The binder covers a mostly helical surface on its target, a four-helix bundle protein from an Acidobacteriota bacterium. That surface offers exposed aromatic rings, a few methionines and leucines, and several long, positively charged side chains.

The target sequence: MARASFWLSHGSMGIKRLDDLVAFKEAVAFKVEVYALVRRSAGADRDFRYRDQLFDAASSVEANIAEGWRRFAAPDMIRFLRYATGSLEEARVRLLDGVDRGYFTREACDGALVHAARCGAATTNLIKSLERFRK

The starting binder, a 94-residue minibinder: SRREELKEKIIEKLESLGLSDKQMELLRERIDDIVELIEDMQKQNFFIKDGSEEGFMGSKMFLFPALSDEKFREVLTEEQREEIAEALAEAVME

This is the structural model for those sequences.
């Protein structure tokens, strides 16, 4: 049977529908807001360790959602979606650490934090839907 | 009701697949869970009504992994689970 070949050949189509997924759209929006915040703060932008760790966490959110989307079994999807929630919490904590360091005001982070909350809720809802279906 | 209409459309599509009585019994037993999953997917914008192949494939990429749990694999072949995922997506998009 060519079933595995079929799924591999349609991987790019999953990526297109991924762009419409609420969890993924909010992850991208969160990442974009984080990049913009750091670019506007000379302190954050010159603190290379802080910046790289924050950017890695923020980009990992969308990467893990995308990886989960490509899984052929629900346990694997759930595992990567859980990785995404972990990366999101790490990125949120590091962003707020930037406020503690004086790189951002708390108010400047509000837009990013709204996207983080929406991404977290949407990702959690996907996990719950799969877990409920599996029982 | 809308949920009951969706259930009937799904059952009709599934009956056309030539599944055994035991296989259909599994799906009927799980029909409320299937409908609930589909309703959650609609909230996440999995179904695009423009009729594009891209919308159909995206729905299938989520439904097939959901149908790949042990309980389904014990009763249904991989080919049947793929056909079911396709039928579910078709029932919703029509």
């Amino acid at each position: 049977m060519a079933r595995a070949s079929f799924w591999l050949s349609h991987g790019s189509m999953g990526i297109k529908r991924l762009d419409d997924l609420v969890a993924f759209k909010e992850a991208v929006a969160f990442k974009v807001e984080v990049y913009a915040l750091v670019r506007r703060s000379a302190g954050a932008d010159r603190d290379f360790r802080y910046r790289d760790q924050l950017f890695d966490a923020a980009s990992s959110v969308e990467a893990n959602i995308a990886e989960g989307w490509r899984r052929f079994a629900a346990p694997d999807m759930i595992r990567f979606l859980r990785y995404a929630t972990g990366s999101l919490e790490e990125a949120r904590v590091r962003l707020l650490d930037g406020v503690d360091r004086g790189y951002f005001t708390r108010e400047a982070c509000d837009g990013a934090l709204v996207h983080a909350a929406r991404c977290g809720a949407a990702t959690t809802n996907l996990i719950k839907s799969l877990e409920r279906f599996r029982k | 009701s809308r949920r009951e209409e969706l259930k009937e459309k799904i059952i009709e599509k599934l009956e056309s697949l030539g599944l055994s009585d035991k296989q259909m019994e599994l799906l009927r037993e799980r029909i409320d869970d299937i409908v609930e999953l589909i309703e959650d997917m609609q909230k996440q914008n999995f179904f695009i009504k423009d009729g594009s192949e891209e919308g159909f494939m995206g729905s299938k990429m989520f439904l097939f992994p959901a149908l790949s749990d042990e309980k389904f694999r014990e009763v249904l072949t991989e080919e049947q689970r793929e056909e079911i995922a396709e039928a579910l997506a078709e029932a919703v998009m029509e």

At the outset, the binder's second helix lies against target S129, R132 and F133. The following loop reaches target L21, W69 and L126, and the third helix runs past target F6, W7, H10 and M13 toward F72 and M77.

Every structure and binding effect here is computed; nothing comes from measurement. Each step makes one or more replacements in the parent, the best binder so far, and is compared with it.

## Step 1: E36→Y

Q: E36, in the binder's second helix, rests against target R132 and forms a salt bridge with it. Does predicted binding get worse or better with E36→Y?

A: Worse, most likely. The variant has no reliable modelled position, so its contacts are unknown. Tyrosine is neutral, and losing the charge pair is a plausible cost.

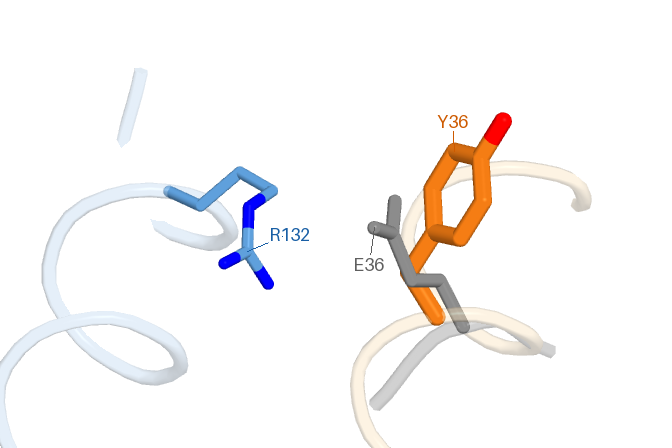
E36→Y beside target R132, with the old side chain gray, the new one orange and target residues blue. In every panel, a dashed line is a polar contact in that particular model; the description keeps to bonds found in a majority of the models.

## Step 2: F46→R, M57→F, E79→W

Q: Binder loop residue F46 touches target L21, W69 and L126. M57, in the third helix, meets target F6, H10 and M13, while E79, in the fifth, has no steady partner. What do F46→R, M57→F and E79→W do to binding strength?

A: Predicted strength decreases, and the binder's placement becomes uncertain. Arginine may suit that hydrophobic patch poorly, but the three effects cannot be separated.

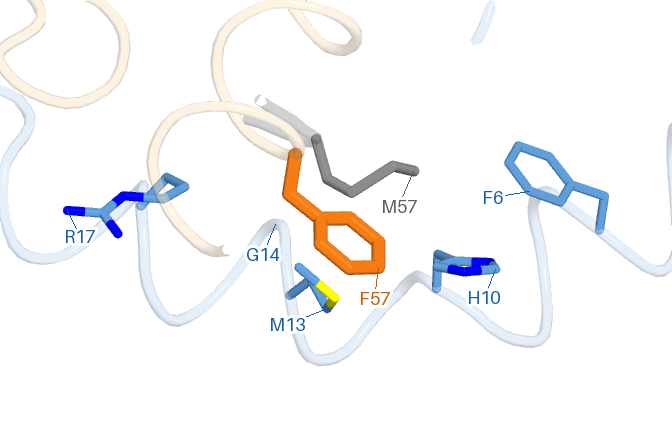
M57→F, laid onto the parent's pose, near target F6, H10, M13 and R17.

## Step 3: D69→K

Q: D69, in the loop after the binder's third helix, lies against target R134 in a salt bridge. Should we expect D69→K to leave binding intact or change it?

A: Expect a change for the worse. No dependable arrangement emerges, though lysine presumably turns attraction to the arginine into repulsion.

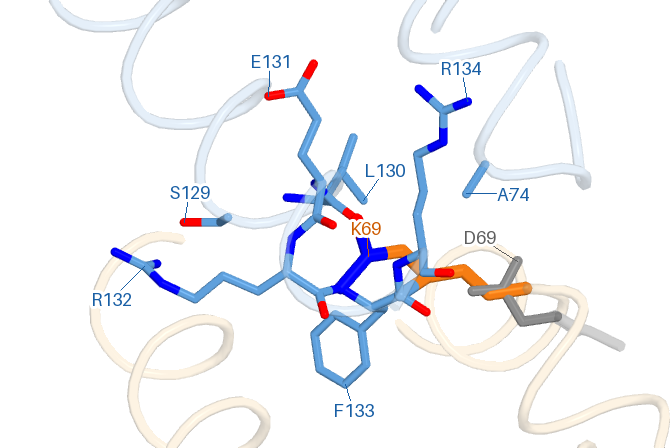
D69→K near target R132, F133 and R134.

## Step 4: R30→N

Q: R30, in the binder's second helix, hydrogen bonds to the backbone of target F133. Hypothetically, would R30→N make a worse binder or a better one?

A: Worse, by prediction, with no trustworthy model of the complex. Asparagine can donate hydrogen bonds, but it may be too short to reach.

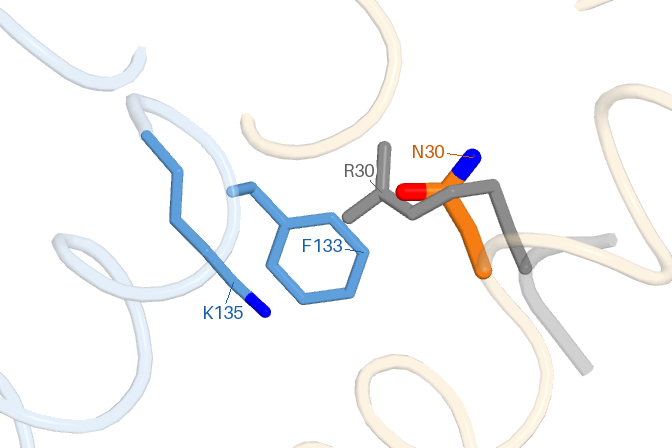
R30→N near target F133 and K135.

## Step 5: F46→I, F64→I, E79→A

Q: Binder F46 contacts target L21, W69 and L126; F64, in the third helix, grazes target W7 and F72; E79 has no lasting contact. What would you anticipate from F46→I, F64→I and E79→A?

A: A predicted decline, with the docking unresolved. Two aromatic rings disappear together, which could leave gaps, but no single replacement can be blamed.

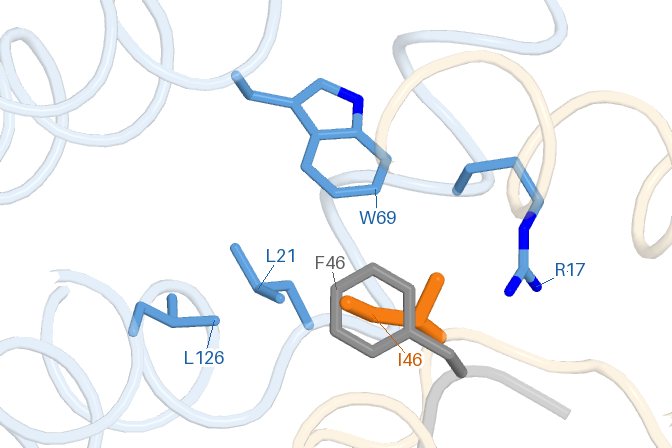
F46→I among target R17, L21, W69 and L126.

## Step 6: D40→M, F64→L, D69→G

Q: D40, in the binder's second helix, hydrogen bonds to target S129 and pairs with target R132. Binder F64 brushes target W7 and F72, and binder D69 pairs with target R134. Is binding worse or better with D40→M, F64→L and D69→G?

A: Most likely worse. The prediction settles on no clear pose. Removing acids that face the target's arginines is a reasonable suspect, though F64→L may contribute.

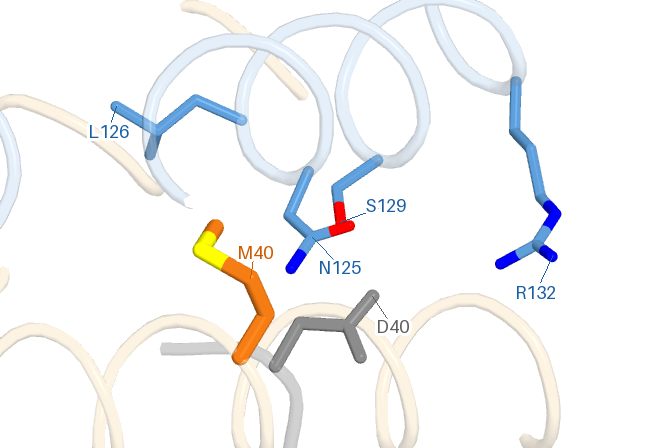
D40→M near target N125, L126, S129 and R132.

## Step 7: L37→F, P65→R

Q: L37, in the binder's second helix, sits against target S129 and F133. P65, in the third, touches target F72, A73 and M77 and shares a backbone hydrogen bond with target A74. How do L37→F and P65→R affect binding strength?

A: Computed strength falls, and the binder cannot be placed with confidence. Both new side chains are larger, so crowding at either site is possible.

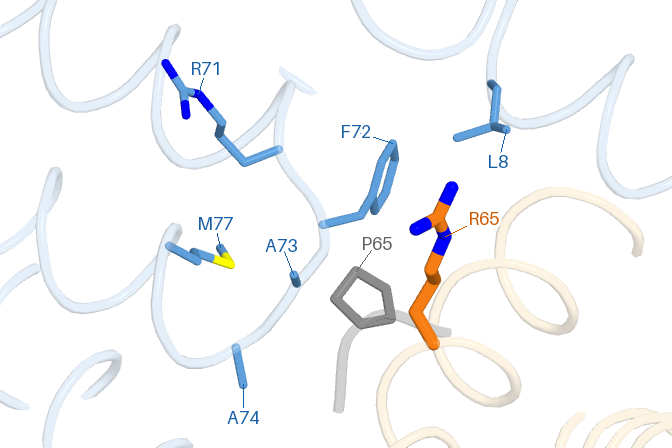
P65→R near target F72, A73, A74 and M77.

## Step 8: I48→E, F64→Y, S68→T

Q: In the binder's loops, I48 leans on target R17 and S68 skims target F72. Binder F64 lightly touches target W7 and F72. Should I48→E, F64→Y and S68→T preserve binding or change it?

A: Change it for the worse, the prediction says. Glutamate near an arginine sounds attractive, but the target's acidic D20 is also close. Without a credible pose, the cause stays open.

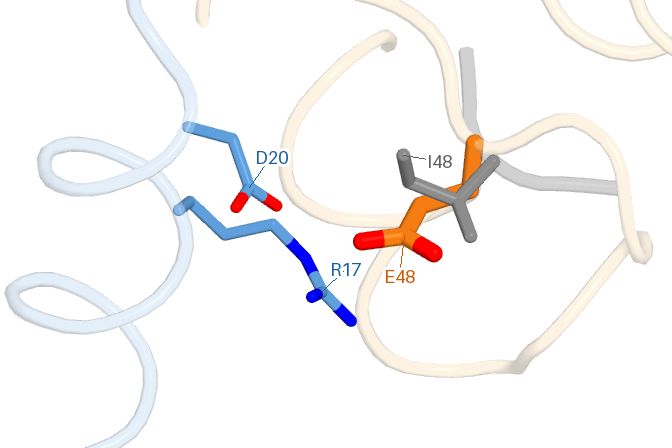
I48→E near target R17 and D20.

## Step 9: R30→Y, D33→E

Q: From the binder's second helix, R30 bonds to the backbone of target F133 and D33 rests against the same residue. Would R30→Y and D33→E make binding worse or better?

A: Worse, as modelled, and the geometry is uncertain. Tyrosine may fail to reproduce arginine's hydrogen bond, though the longer acid could also matter.

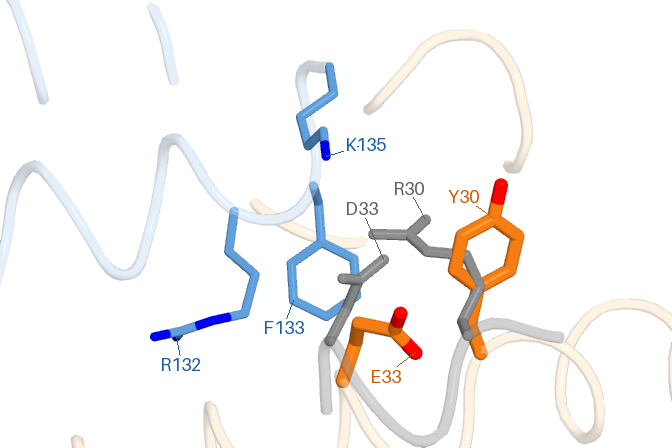
R30→Y and D33→E near target R132, F133 and K135.

## Step 10: Q44→N, G58→P, S68→N

Q: Q44, in the binder's second helix, touches target L126. G58, in the third, has only faint contact with target R17 and W69, as binder S68 does with target F72. What would you expect from Q44→N, G58→P and S68→N?

A: A decline in computed binding, without a well-defined complex. Proline tends to disrupt the middle of a helix, making it a suspect, but it is not tested alone.

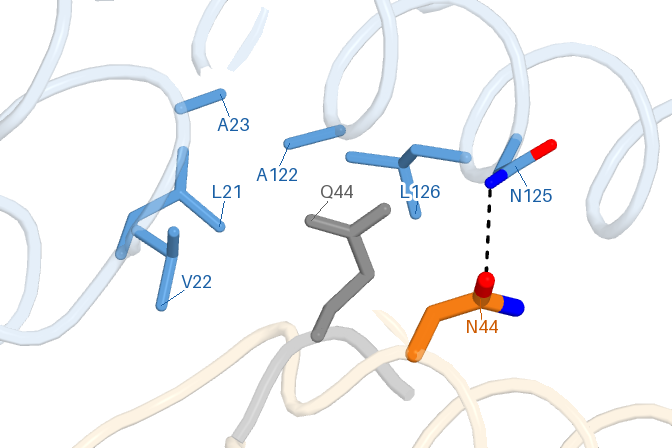
Q44→N near target V22, N125 and L126.

## Step 11: F46→Y, P65→A

Q: Binder F46 sits against target L21, W69 and L126. Binder P65 contacts target F72, A73 and M77, with a backbone bond to target A74. Does binding get worse or better with F46→Y and P65→A?

A: Far better, most likely, and this variant becomes the parent. The pose shifts. Binder Y46 now lies along target N125, L126 and S129, hydrogen bonding to S129 and the backbone of N125, while its own backbone bonds to that of target V22. Binder A65 keeps the A74 bond and the M77 contact.

Binder F47 takes over target L21 and W69, and binder Q44 trades target L126 for a hydrogen bond to N125. Binder E36 and D40 lose some packing. Tyrosine's hydroxyl plausibly anchors the new arrangement, but alanine may also relax the third helix, so the credit belongs to the pair.

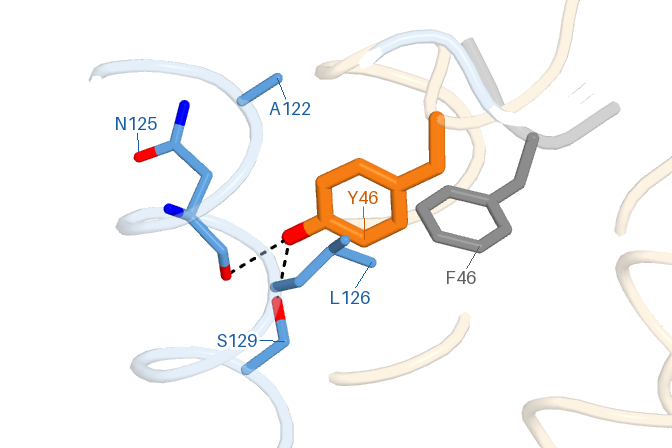
F46→Y near target N125, L126 and S129, with the old binder laid onto the new pose.

## Step 12: M57→I, G58→N, S68→N

Q: In this parent, M57 touches target H10, M13 and R17, G58 grazes target R17 and W69, and S68 hydrogen bonds to the backbone of target F72. What is the impact of M57→I, G58→N and S68→N on binding strength?

A: Predicted strength increases, and all three carry forward. Binder I57 retains target H10 and R17. Binder N58 nestles against target R17 and W69, hydrogen bonding to the backbone of the first and to the second. Binder N68 keeps the backbone bond and adds packing against target F72 and A73.

An amide at 58 seems to use space that glycine leaves empty, although this step cannot apportion the gain. S68→N also appears in step 10, with different companions and the opposite result.

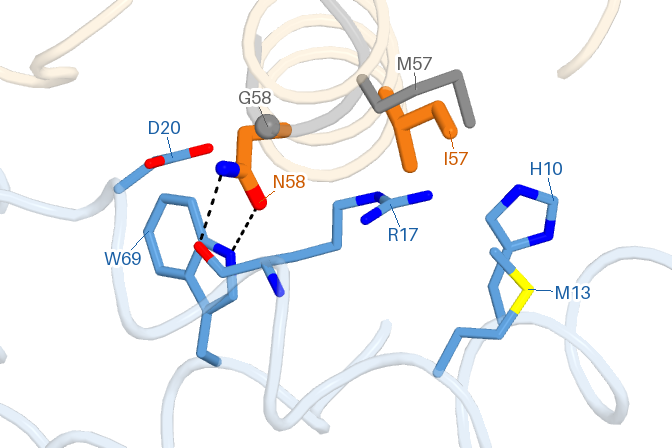
M57→I and G58→N near target H10, M13, R17, D20 and W69.

## Step 13: V35→A

Q: V35, in the binder's second helix, makes no steady contact with the target. Should we expect V35→A to leave binding intact or change it?

A: Expect a change for the better, giving a new parent. A35 makes no steady contact either. Elsewhere, binder N58 gains a hydrogen bond to target R17, and binder K71 loses one to the backbone of target R134. Alanine favors helices and may help the binder settle, but the contacts offer no direct explanation.

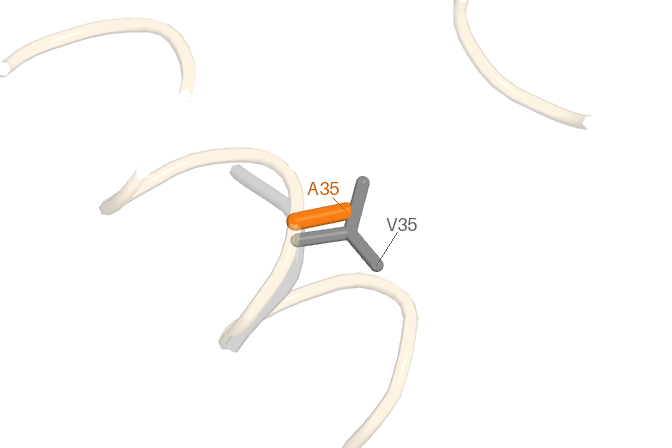
V35→A, with no target residue close enough to draw.

## Step 14: N58→G

Q: Binder N58 now hydrogen bonds to target R17, D20 and W69 and presses against R17 and W69. Would N58→G make a worse binder or a better one?

A: Far worse, by prediction. Glycine only grazes target W69, and the backbones of binder I48 and K49 lose their bonds to target D20. New contacts from binder M61, F64 and K71 do not compensate. This reversal isolates N58, and suggests that its amide also steadies the neighboring loop.

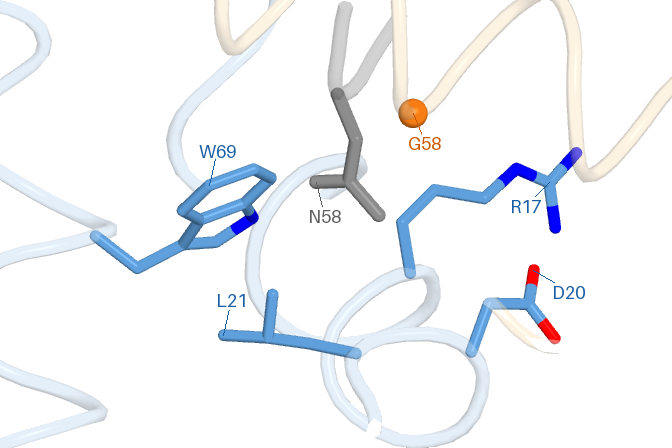
N58→G among target R17, D20, L21 and W69.

## Step 15: F47→L, E54→D

Q: Binder loop residue F47 covers target L21 and W69, while E54, in the third helix, lies along target M13, K16 and D20. What would you anticipate from F47→L and E54→D?

A: A large predicted decline. L47 keeps target W69 but loses L21. D54 touches target R17 and brings its negative charge close to target D20. Binder Y46 and I48 also lose hydrogen bonds. Reduced hydrophobic cover and charge repulsion are both plausible causes.

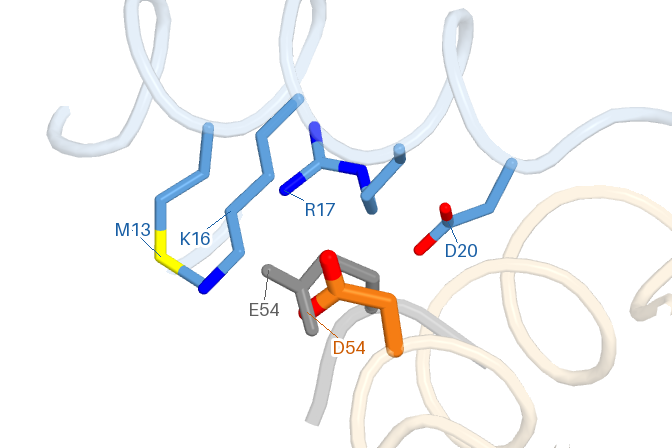
E54→D near target M13, K16, R17 and D20.

## Step 16: D69→G

Q: Binder D69 still forms a salt bridge with target R134. Is binding worse or better with D69→G alone?

A: Worse, most likely. Glycine makes only glancing contact with target F133 and K135. Binder R30 switches from the backbone of target F133 to that of R132, and binder I48 and K49 lose bonds to target D20. Together with D69→K, this suggests that the negative charge is useful here.

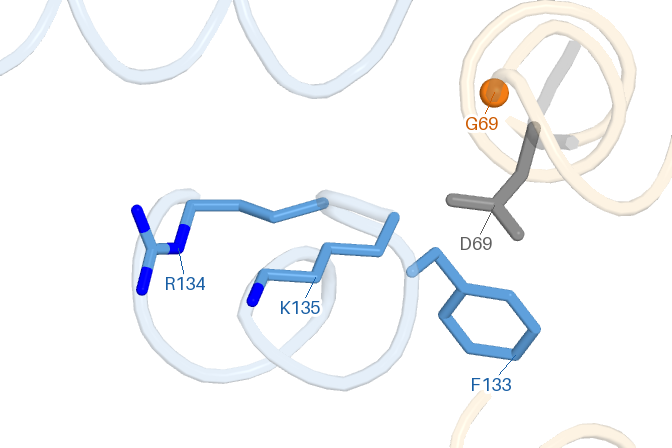
D69→G near target F133, R134 and K135.

## Step 17: I48→V

Q: Binder I48 hydrogen bonds through its backbone to target D20 and touches target D20 and K25. How does I48→V affect binding strength?

A: Predicted strength is essentially unaffected, and the parent stays. Valine keeps those contacts and also touches target V22. Since the hydrogen bonds come from the backbone, a similar branched side chain probably serves equally well.

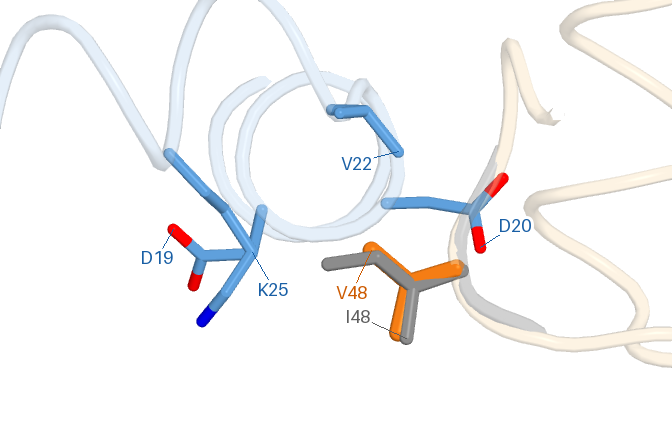
I48→V near target D19, D20, V22 and K25.

## Step 18: R30→V

Q: Binder R30 still reaches the backbone of target F133. Should R30→V leave binding intact or change it?

A: Change it greatly for the worse, the prediction says. Valine has no steady target contact, and distant interactions go too, including binder E53 with target M13 and binder I57 with target H10. Arginine's long reach may hold the whole binder in register, consistent with the declines seen with asparagine and tyrosine.

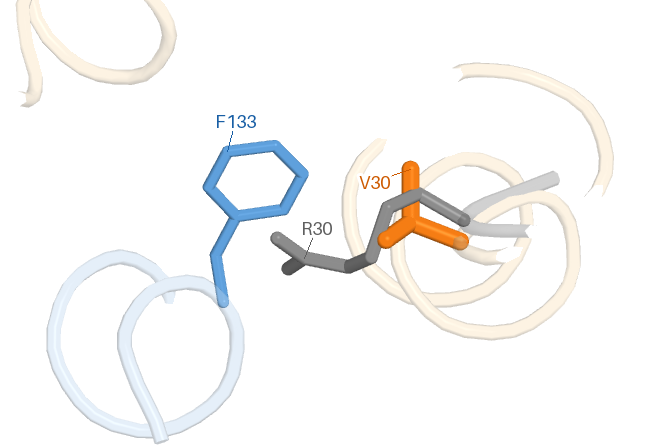
R30→V near target F133.

## The resulting binder

The best design comes from step 13 and carries V35→A, F46→Y, M57→I, G58→N, P65→A and S68→N. It is predicted to bind far better than the start, with a confidently modelled interface.

Its sequence: SRREELKEKIIEKLESLGLSDKQMELLRERIDDIAELIEDMQKQNYFIKDGSEEGFINSKMFLFAALNDEKFREVLTEEQREEIAEALAEAVME

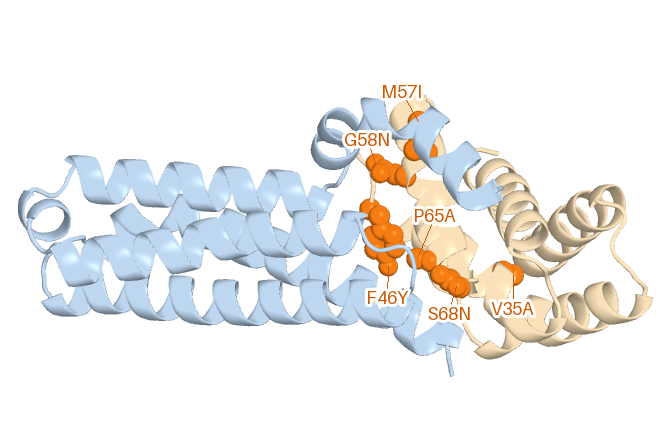
The final complex, with the target pale blue, the binder pale orange and side chains that differ from the start as orange spheres.

## What this target wants

The predictions favor a binder that combines hydrophobic cover with well-placed hydrogen bonds. The clearest cases are asparagine at binder position 58, among target R17, D20 and W69, and arginine at 30, reaching the backbone of target F133. Acids at binder 36, 40 and 69 complement target R132 and R134, with 36 and 69 tested individually.

In the central loop, the favored design has tyrosine at 46 facing target N125 and S129, phenylalanine at 47 covering target L21 and W69, and isoleucine or valine at 48. Binder F62 supplies further hydrophobic contact, though it is never varied. Alanine is favored at 35, for unclear reasons. Y46, I57, A65 and N68 have support only in combinations.

The predictions argue against shortening binder R30, removing the side chain at 58, or losing the acids at 36 and 69. More tentatively, they discourage a smaller residue at 47, aspartate at 54 beside target D20, proline at 58 and extra bulk at 37 or 65.